User: What is the target, and where does the binder sit on it?

Reply: The target is a DUF4431 domain-containing protein from Pseudoalteromonas. The site spans several strands and their neighbouring loops, and a helical minibinder of 74 residues lies against it, mainly through its first helix. All structures and binding effects discussed here are computed rather than measured.

User: Here are the sequences.

Target: MKYLALVIALVSFDTFSSMPTNGEKVTISGIIVLSEVLVEDKLIKFKTIKLEQKQCFKADGVISDKEQCLGTLQLVTPNTISLSLGQRYSLIGDAFHWHTAHHHTKVLFIVRSAKKL

Starting binder: NEKVRVYKDLAFALIIFGQNDFDKMTDKGKERFKEIKKLFEEFEKNMGNPKKAEKLFKEIHKRMINVWKHGMKQ

Backbone model:
């Protein structure tokens, strides 16, 4: 009975809540994709994670006072973590709102650890 | 303080971006980036002082923009 309640709570959390953008660690999963944008006639390539479903991310009260909902996030990946294109991963890390010209999605994800699924 | 945690993430992301671009920096750009990393260490020491932490974040942000504008190889 105690284990059933725990399982239900885990499923509910992943499906319906807006994720924090305040430095709190969260888990997301999806497929690593190489995305592209044109910036001043230069083709810029960057790794993203394509989520299984669109996810909403809370306002942070610093950069954005708006919730943002998106299905693909640019990854900010330390050089100590390797992510293979086309593979599915579970990522632990933290989301943040874009604030420079190098940020190509409205919300980005700092990768703290990665597990290939 | 919630805002200081947000500033930490924003600054840390800038450090990761800069480190990944390090080999593309000029010698002057690399020197400036090393100073930015020292400012981030100072930020981490001052997370209990929200006013100082915000000032350090703004300095890190300003200096990282400068590295991207003036410290990169062509």
């Amino acid at each position: 009975m105690k284990y059933l309640a725990l399982v239900i709570a885990l499923v509910s959390f992943d499906t319906f809540s807006s994720m924090p953008t305040n430095g709190e660690k969260v888990t997301i999963s999806g497929i690593i994709v190489l995305s592209e944008v044109l910036v001043e006639d230069k083709l810029i390539k960057f790794k993203t994670i394509k989520l299984e479903q669109k996810q909403c991310f809370k306002a942070d009260g610093v950069i954005s006072d708006k919730e943002q909902c998106l299905g693909t996030l640019q990854l900010v990946t330390p050089n100590t973590i390797s992510l293979s294109l086309g593979q599915r991963y579970s990522l632990i890390g933290d989301a943040f709102h874009w604030h420079t010209a190098h940020h190509h999605t409205k919300v980005l994800f700092i990768v703290r650890s990665a597990k290939k699924l | 303080n919630e805002k200081v945690r947000v500033y930490k993430d924003l600054a840390f992301a800038l450090i990761i971006f800069g480190q990944n671009d390090f080999d593309k920096m000029t010698d002057k750009g690399k020197e400036r980036f090393k100073e930015i990393k020292k400012l981030f260490e100072e930020f981490e020491k001052n997370m209990g002082n929200p006013k100082k932490a915000e000032k350090l974040f703004k300095e890190i942000h300003k200096r990282m923009i400068n590295v991207w504008k003036h410290g990169m190889k062509q």

Each round makes a change to the template, the best design so far. What does L10E do?

Reply: Computed binding goes down. Binder Leu10, in the first helix, rests against target Ile63, Phe96 and His99. Glutamate keeps Ile63 and reaches target Trp98 but loses the other two, and binder Asn20 loses a hydrogen bond. A charge probably suits this largely nonpolar patch poorly, so Leu10 stays.

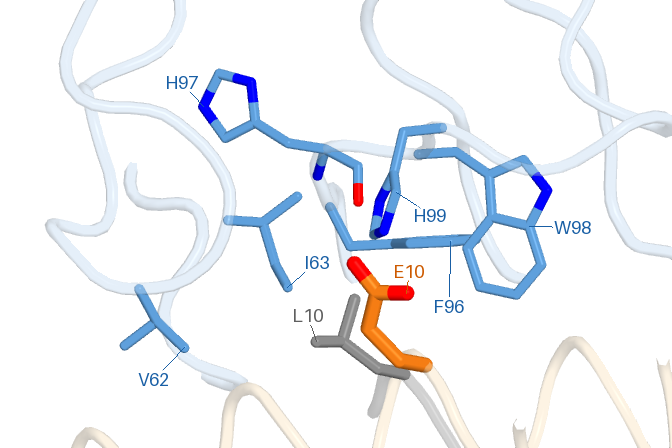
L10E is shown with the old side chain in gray, the new one in orange and target residues, including Ile63, Phe96 and His99, in blue. Only one of the repeated predictions is pictured each time, with dashes for its possible hydrogen bonds; the description keeps to bonds found in a majority of the models.

User: What about D9F, next door?

Reply: Predicted affinity falls sharply. Binder Asp9 forms a salt bridge with target Arg112 and touches Ile110, though it also lies against the like-charged Asp94. Phenylalanine meets target Asn22, Gly23 and Asp94, giving up Arg112 and Ile110. Those losses seem to outweigh any relief from repulsion.

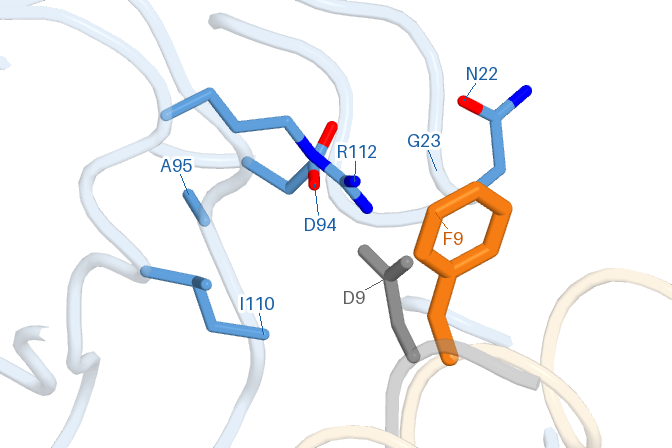
D9F is shown with target Asn22, Gly23, Asp94 and Arg112.

User: How does I16A fare?

Reply: It is expected to hurt badly. Binder Ile16 nestles against target Val76 and Pro78, whereas alanine only grazes Val76. A methyl group is probably too short to cover this hydrophobic surface.

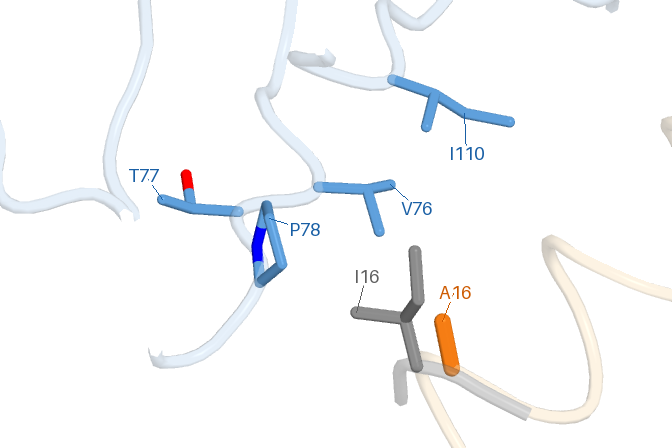
I16A appears beside target Val76 and Pro78.

User: And A13I?

Reply: This change is predicted to be strongly deleterious. Binder Ala13 sits against target Phe96 and Ile110, and with isoleucine there the binder cannot be placed reliably. The helix may lie too close to the strands to admit a branched side chain.

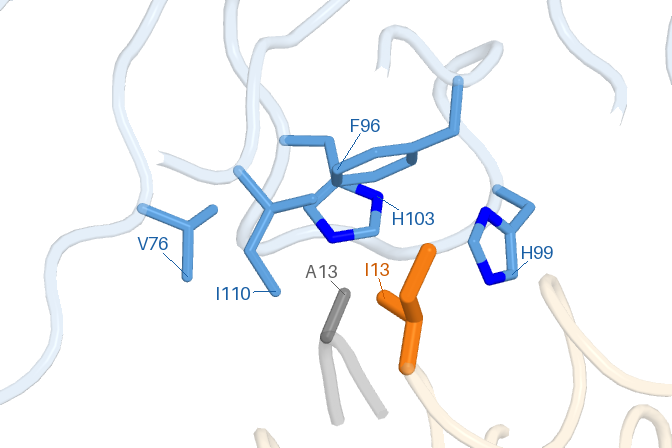
A13I is drawn with target Val76, Phe96 and Ile110.

User: What happens with N20S?

Reply: Computed binding goes down a long way. Binder Asn20 makes a hydrogen bond to the backbone of target Thr77. Serine is also polar, but it holds no lasting contact, perhaps because it is shorter. New contacts elsewhere, including a hydrogen bond from binder Asp21 to target His102, do not compensate.

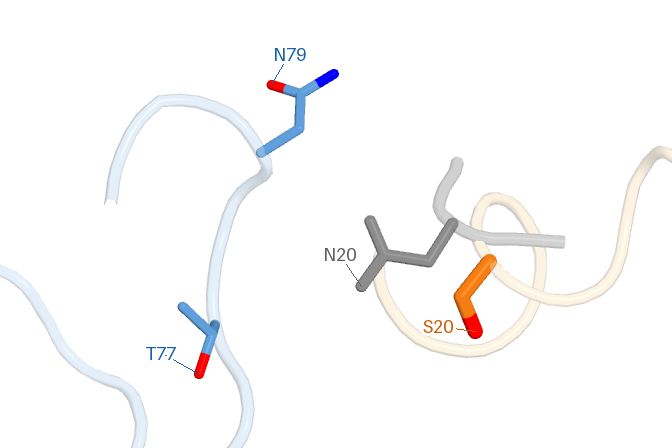
N20S is shown near target Thr77 and Asn79.

User: What does A13Y do?

Reply: It is predicted to diminish binding greatly. Alanine's fit against target Phe96 and Ile110 gives way to an uncertain placement of the binder. As with isoleucine, crowding is the likely cause.

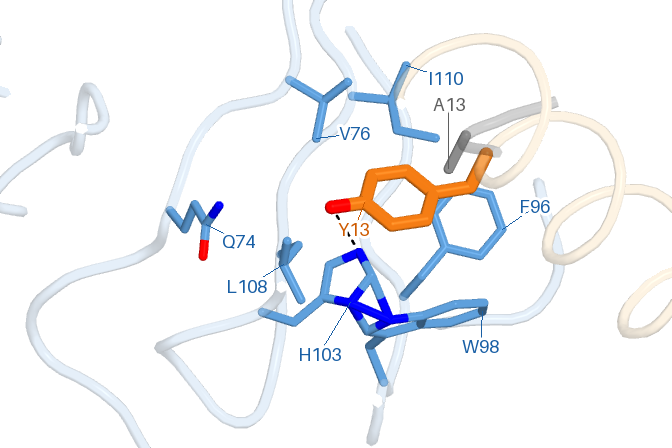
A13Y appears among target Val76, Phe96, His103 and Ile110.

User: How about R5Q?

Reply: That is predicted to be roughly neutral. Binder Arg5 hydrogen-bonds to the backbone of target Asn22. Glutamine only brushes that residue, and binder Glu2 loses its own hydrogen bond to it. These bonds appear to add little, perhaps because water can replace them. The template keeps Arg5.

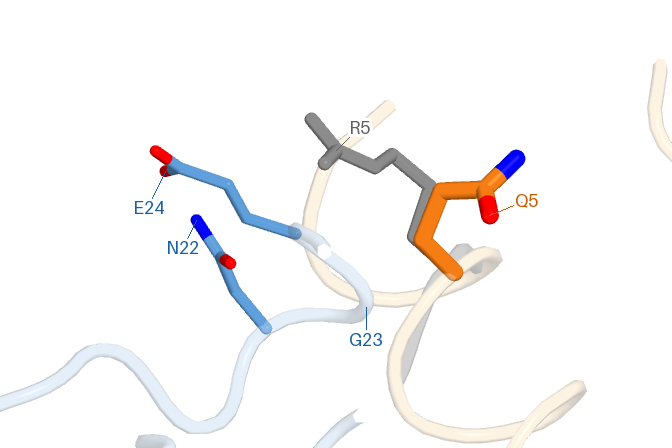
R5Q is drawn beside target Asn22, Gly23 and Glu24.

User: And V6R?

Reply: Predicted affinity falls steeply. Binder Val6 tucks among target Asn22, Asp60 and Val62. Arginine might seem a partner for Asp60, but the variant yields no dependable arrangement of the complex. A long, charged side chain probably cannot fit where the compact valine does.

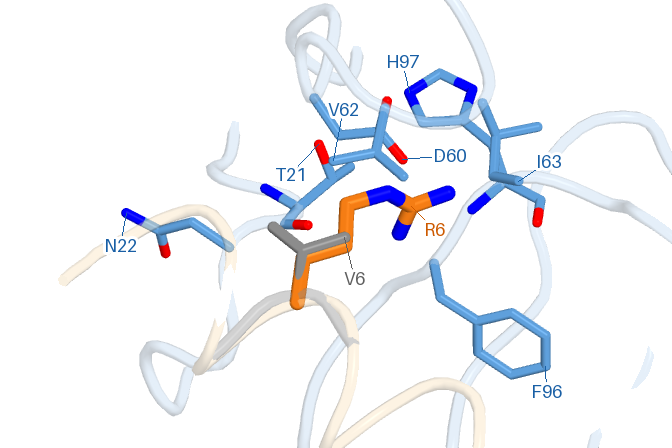
V6R is laid onto the earlier design's pose, near target Asn22, Asp60 and Val62.

User: What comes of F12T?

Reply: Computed binding goes up substantially, and this variant becomes the template. Binder Phe12, in the first helix, leans on target Ile110 and Arg112, while threonine touches only Ile110. Binder Ala13 shifts from target Ile110 to Val76, and binder Val6 and Leu14 lose touch with target Asn22 and His99, respectively. The contacts alone do not explain the gain. One possibility is that the ring crowds Arg112, the salt bridge partner of binder Asp9.

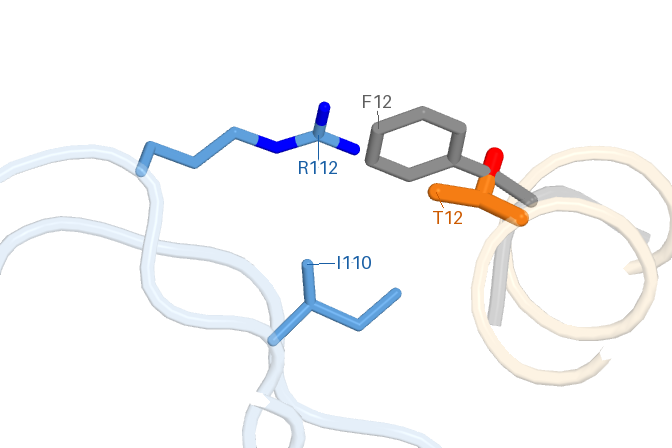
F12T is shown with target Ile110 and Arg112.

User: What does D9N do on that template?

Reply: It is expected to hurt. Asparagine is about the size of aspartate but uncharged. It touches target Gly23 and hydrogen-bonds to the backbone of Ala95, but loses the Arg112 salt bridge and the contacts with Asp94, Phe96 and Ile110. Both replacements of binder Asp9 break that bridge, which suggests the charge matters.

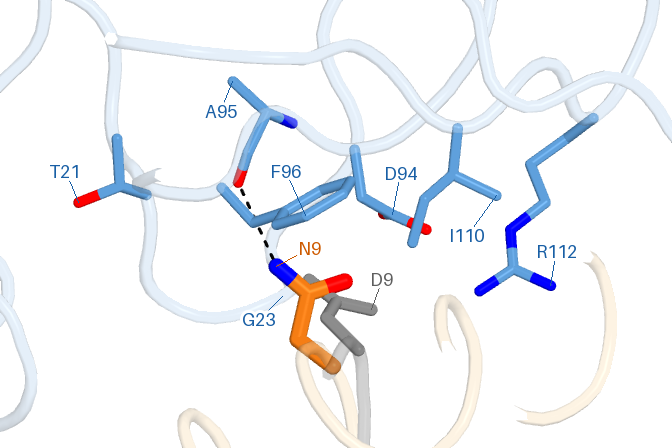
D9N appears with target Gly23, Asp94, Ala95 and Arg112.

User: And D27K?

Reply: Predicted affinity is essentially unchanged. Binder position 27 is in the second helix, where neither aspartate nor lysine consistently reaches the target. That probably explains why reversing the charge matters so little. Asp27 stays.

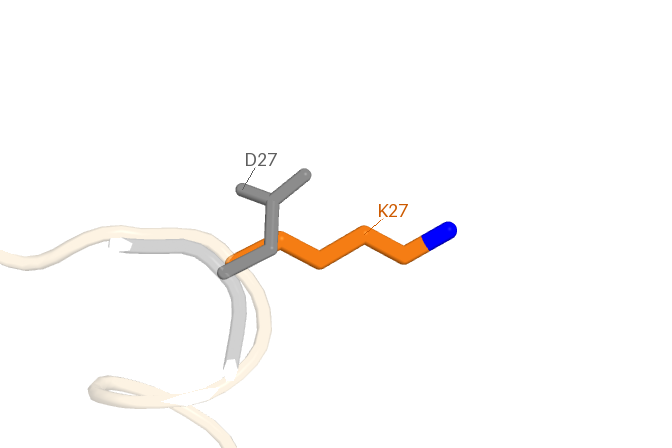
D27K is shown with no target residue close enough to draw.

User: How does K3F fare?

Reply: It is predicted to be highly deleterious. Binder Lys3, near the start of the first helix, lies against target Val62, and so does phenylalanine. The contacts leave this result unexplained.

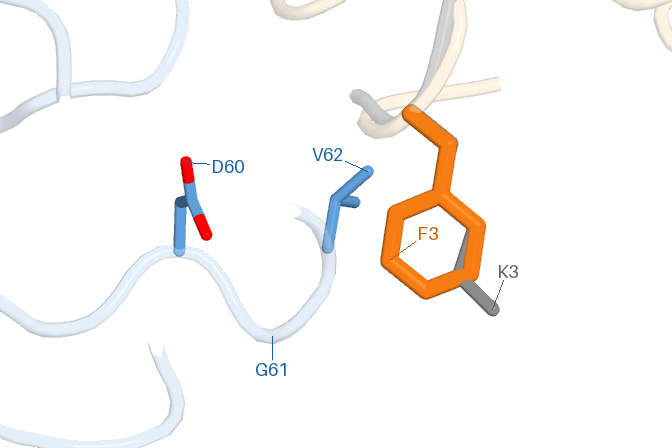
K3F is drawn beside target Asp60, Gly61 and Val62.

User: What about K3L at the same position?

Reply: Computed binding again goes down sharply. Where lysine meets target Val62, leucine leaves the binder without a reliable placement. Since both nonpolar replacements do poorly, lysine's charge may matter, perhaps through attraction to target Asp60, although no salt bridge to it is predicted.

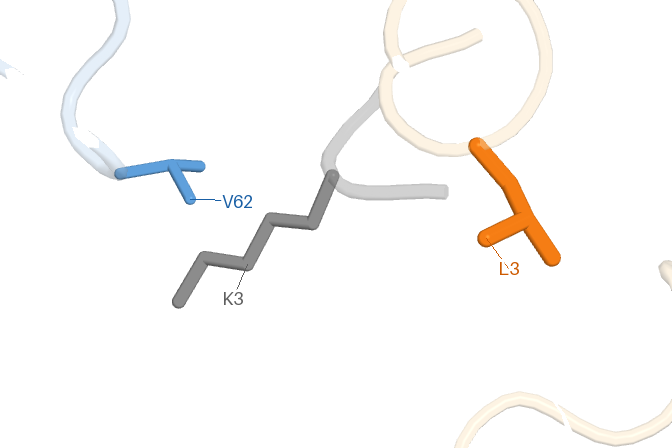
K3L is laid onto the earlier design's pose, beside target Val62.

User: What happens with A13W?

Reply: This is expected to hurt severely. In this template binder Ala13 touches target Val76 and Phe96, and tryptophan gives no trustworthy complex. Isoleucine, tyrosine and tryptophan differ in shape but are all larger than alanine, which points to a lack of room.

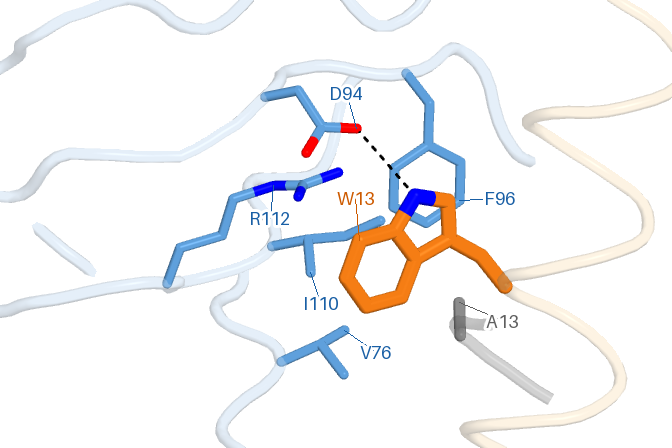
A13W appears among target Val76, Phe96, Ile110 and Arg112.

User: And F17E?

Reply: Predicted affinity rises, and the change joins F12T in the template. Binder Phe17, in the first helix, rests against target Val76 and His103. Glutamate keeps the Val76 contact and forms a hydrogen bond to His103. The backbone of binder Leu10 also gains a hydrogen bond to target His99, while binder Val6 regains target Asn22 and binder Ala13 moves from target Val76 back to Ile110. Glutamate plausibly suits this mixed surface by offering carbon to the valine and a polar tip to the histidine.

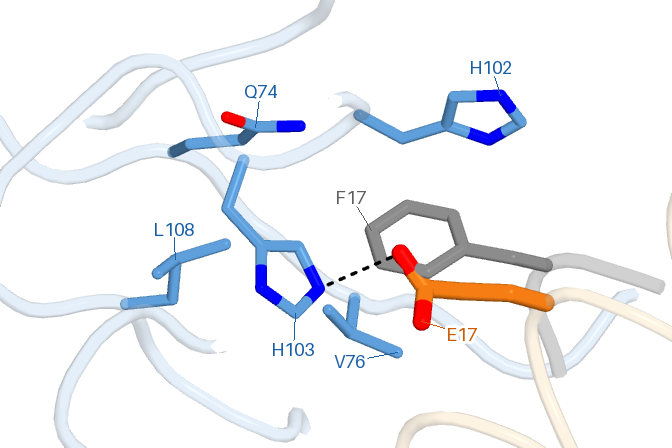
F17E is shown with target Val76, His102 and His103.

User: What does L10I do?

Reply: It is predicted to diminish binding greatly, so Leu10 stays. Isoleucine still meets target Ile63 and His99 but loses Phe96 and the backbone hydrogen bond to His99. Binder Asp9 and Thr12 also come away from target Ile110. Isoleucine branches closer to the backbone than leucine, so shape seems to matter as well as hydrophobicity. Both replacements at this position lose Phe96.

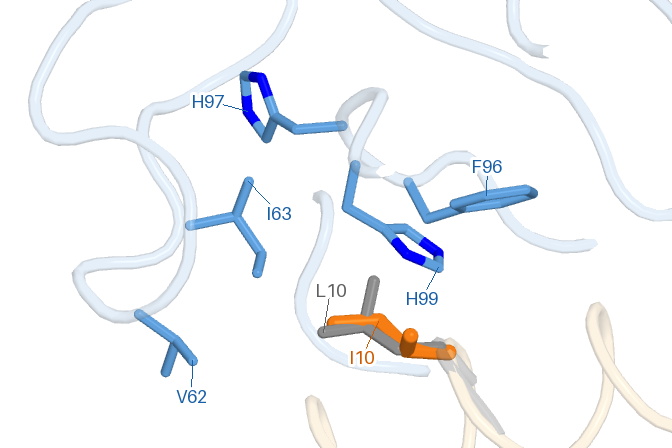
L10I is drawn with target Ile63, Phe96 and His99.

User: Which design ranks highest overall?

Reply: The one carrying F12T and F17E, whose computed binding is far above that of the starting design and whose interface is confidently predicted.

Final binder: NEKVRVYKDLATALIIEGQNDFDKMTDKGKERFKEIKKLFEEFEKNMGNPKKAEKLFKEIHKRMINVWKHGMKQ

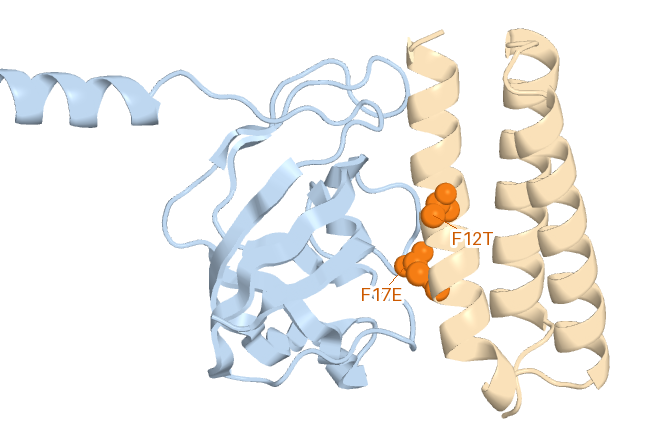
The whole final complex is shown with the target in pale blue, the binder in pale orange and the side chains changed by F12T and F17E as orange spheres.

User: So what does this target want from a binder?

Reply: The predictions favor a first helix with closely fitted nonpolar side chains: compact Val6 against target Val62, Leu10 reaching target Ile63 and Phe96, tiny Ala13 over target Phe96 and Ile110, and Ile16 covering target Val76 and Pro78.

Around these, they favor Lys3 beside target Val62, negatively charged Asp9 paired with target Arg112, and Asn20 reaching the backbone of target Thr77. Phenylalanine is outdone by the smaller threonine at binder position 12, and at position 17 by glutamate, which can hydrogen-bond to target His103. In the third helix, binder His61 and Trp68 meet target His99 and His102, though no round tests them. Binder positions 5 and 27 tolerate the changes tried.

The predictions argue against bulk at binder position 13, arginine at 6, nonpolar replacements at 3, removing the charge at 9, shortening 16 or 20, and exchanging Leu10 for an acid or even its isomer, isoleucine.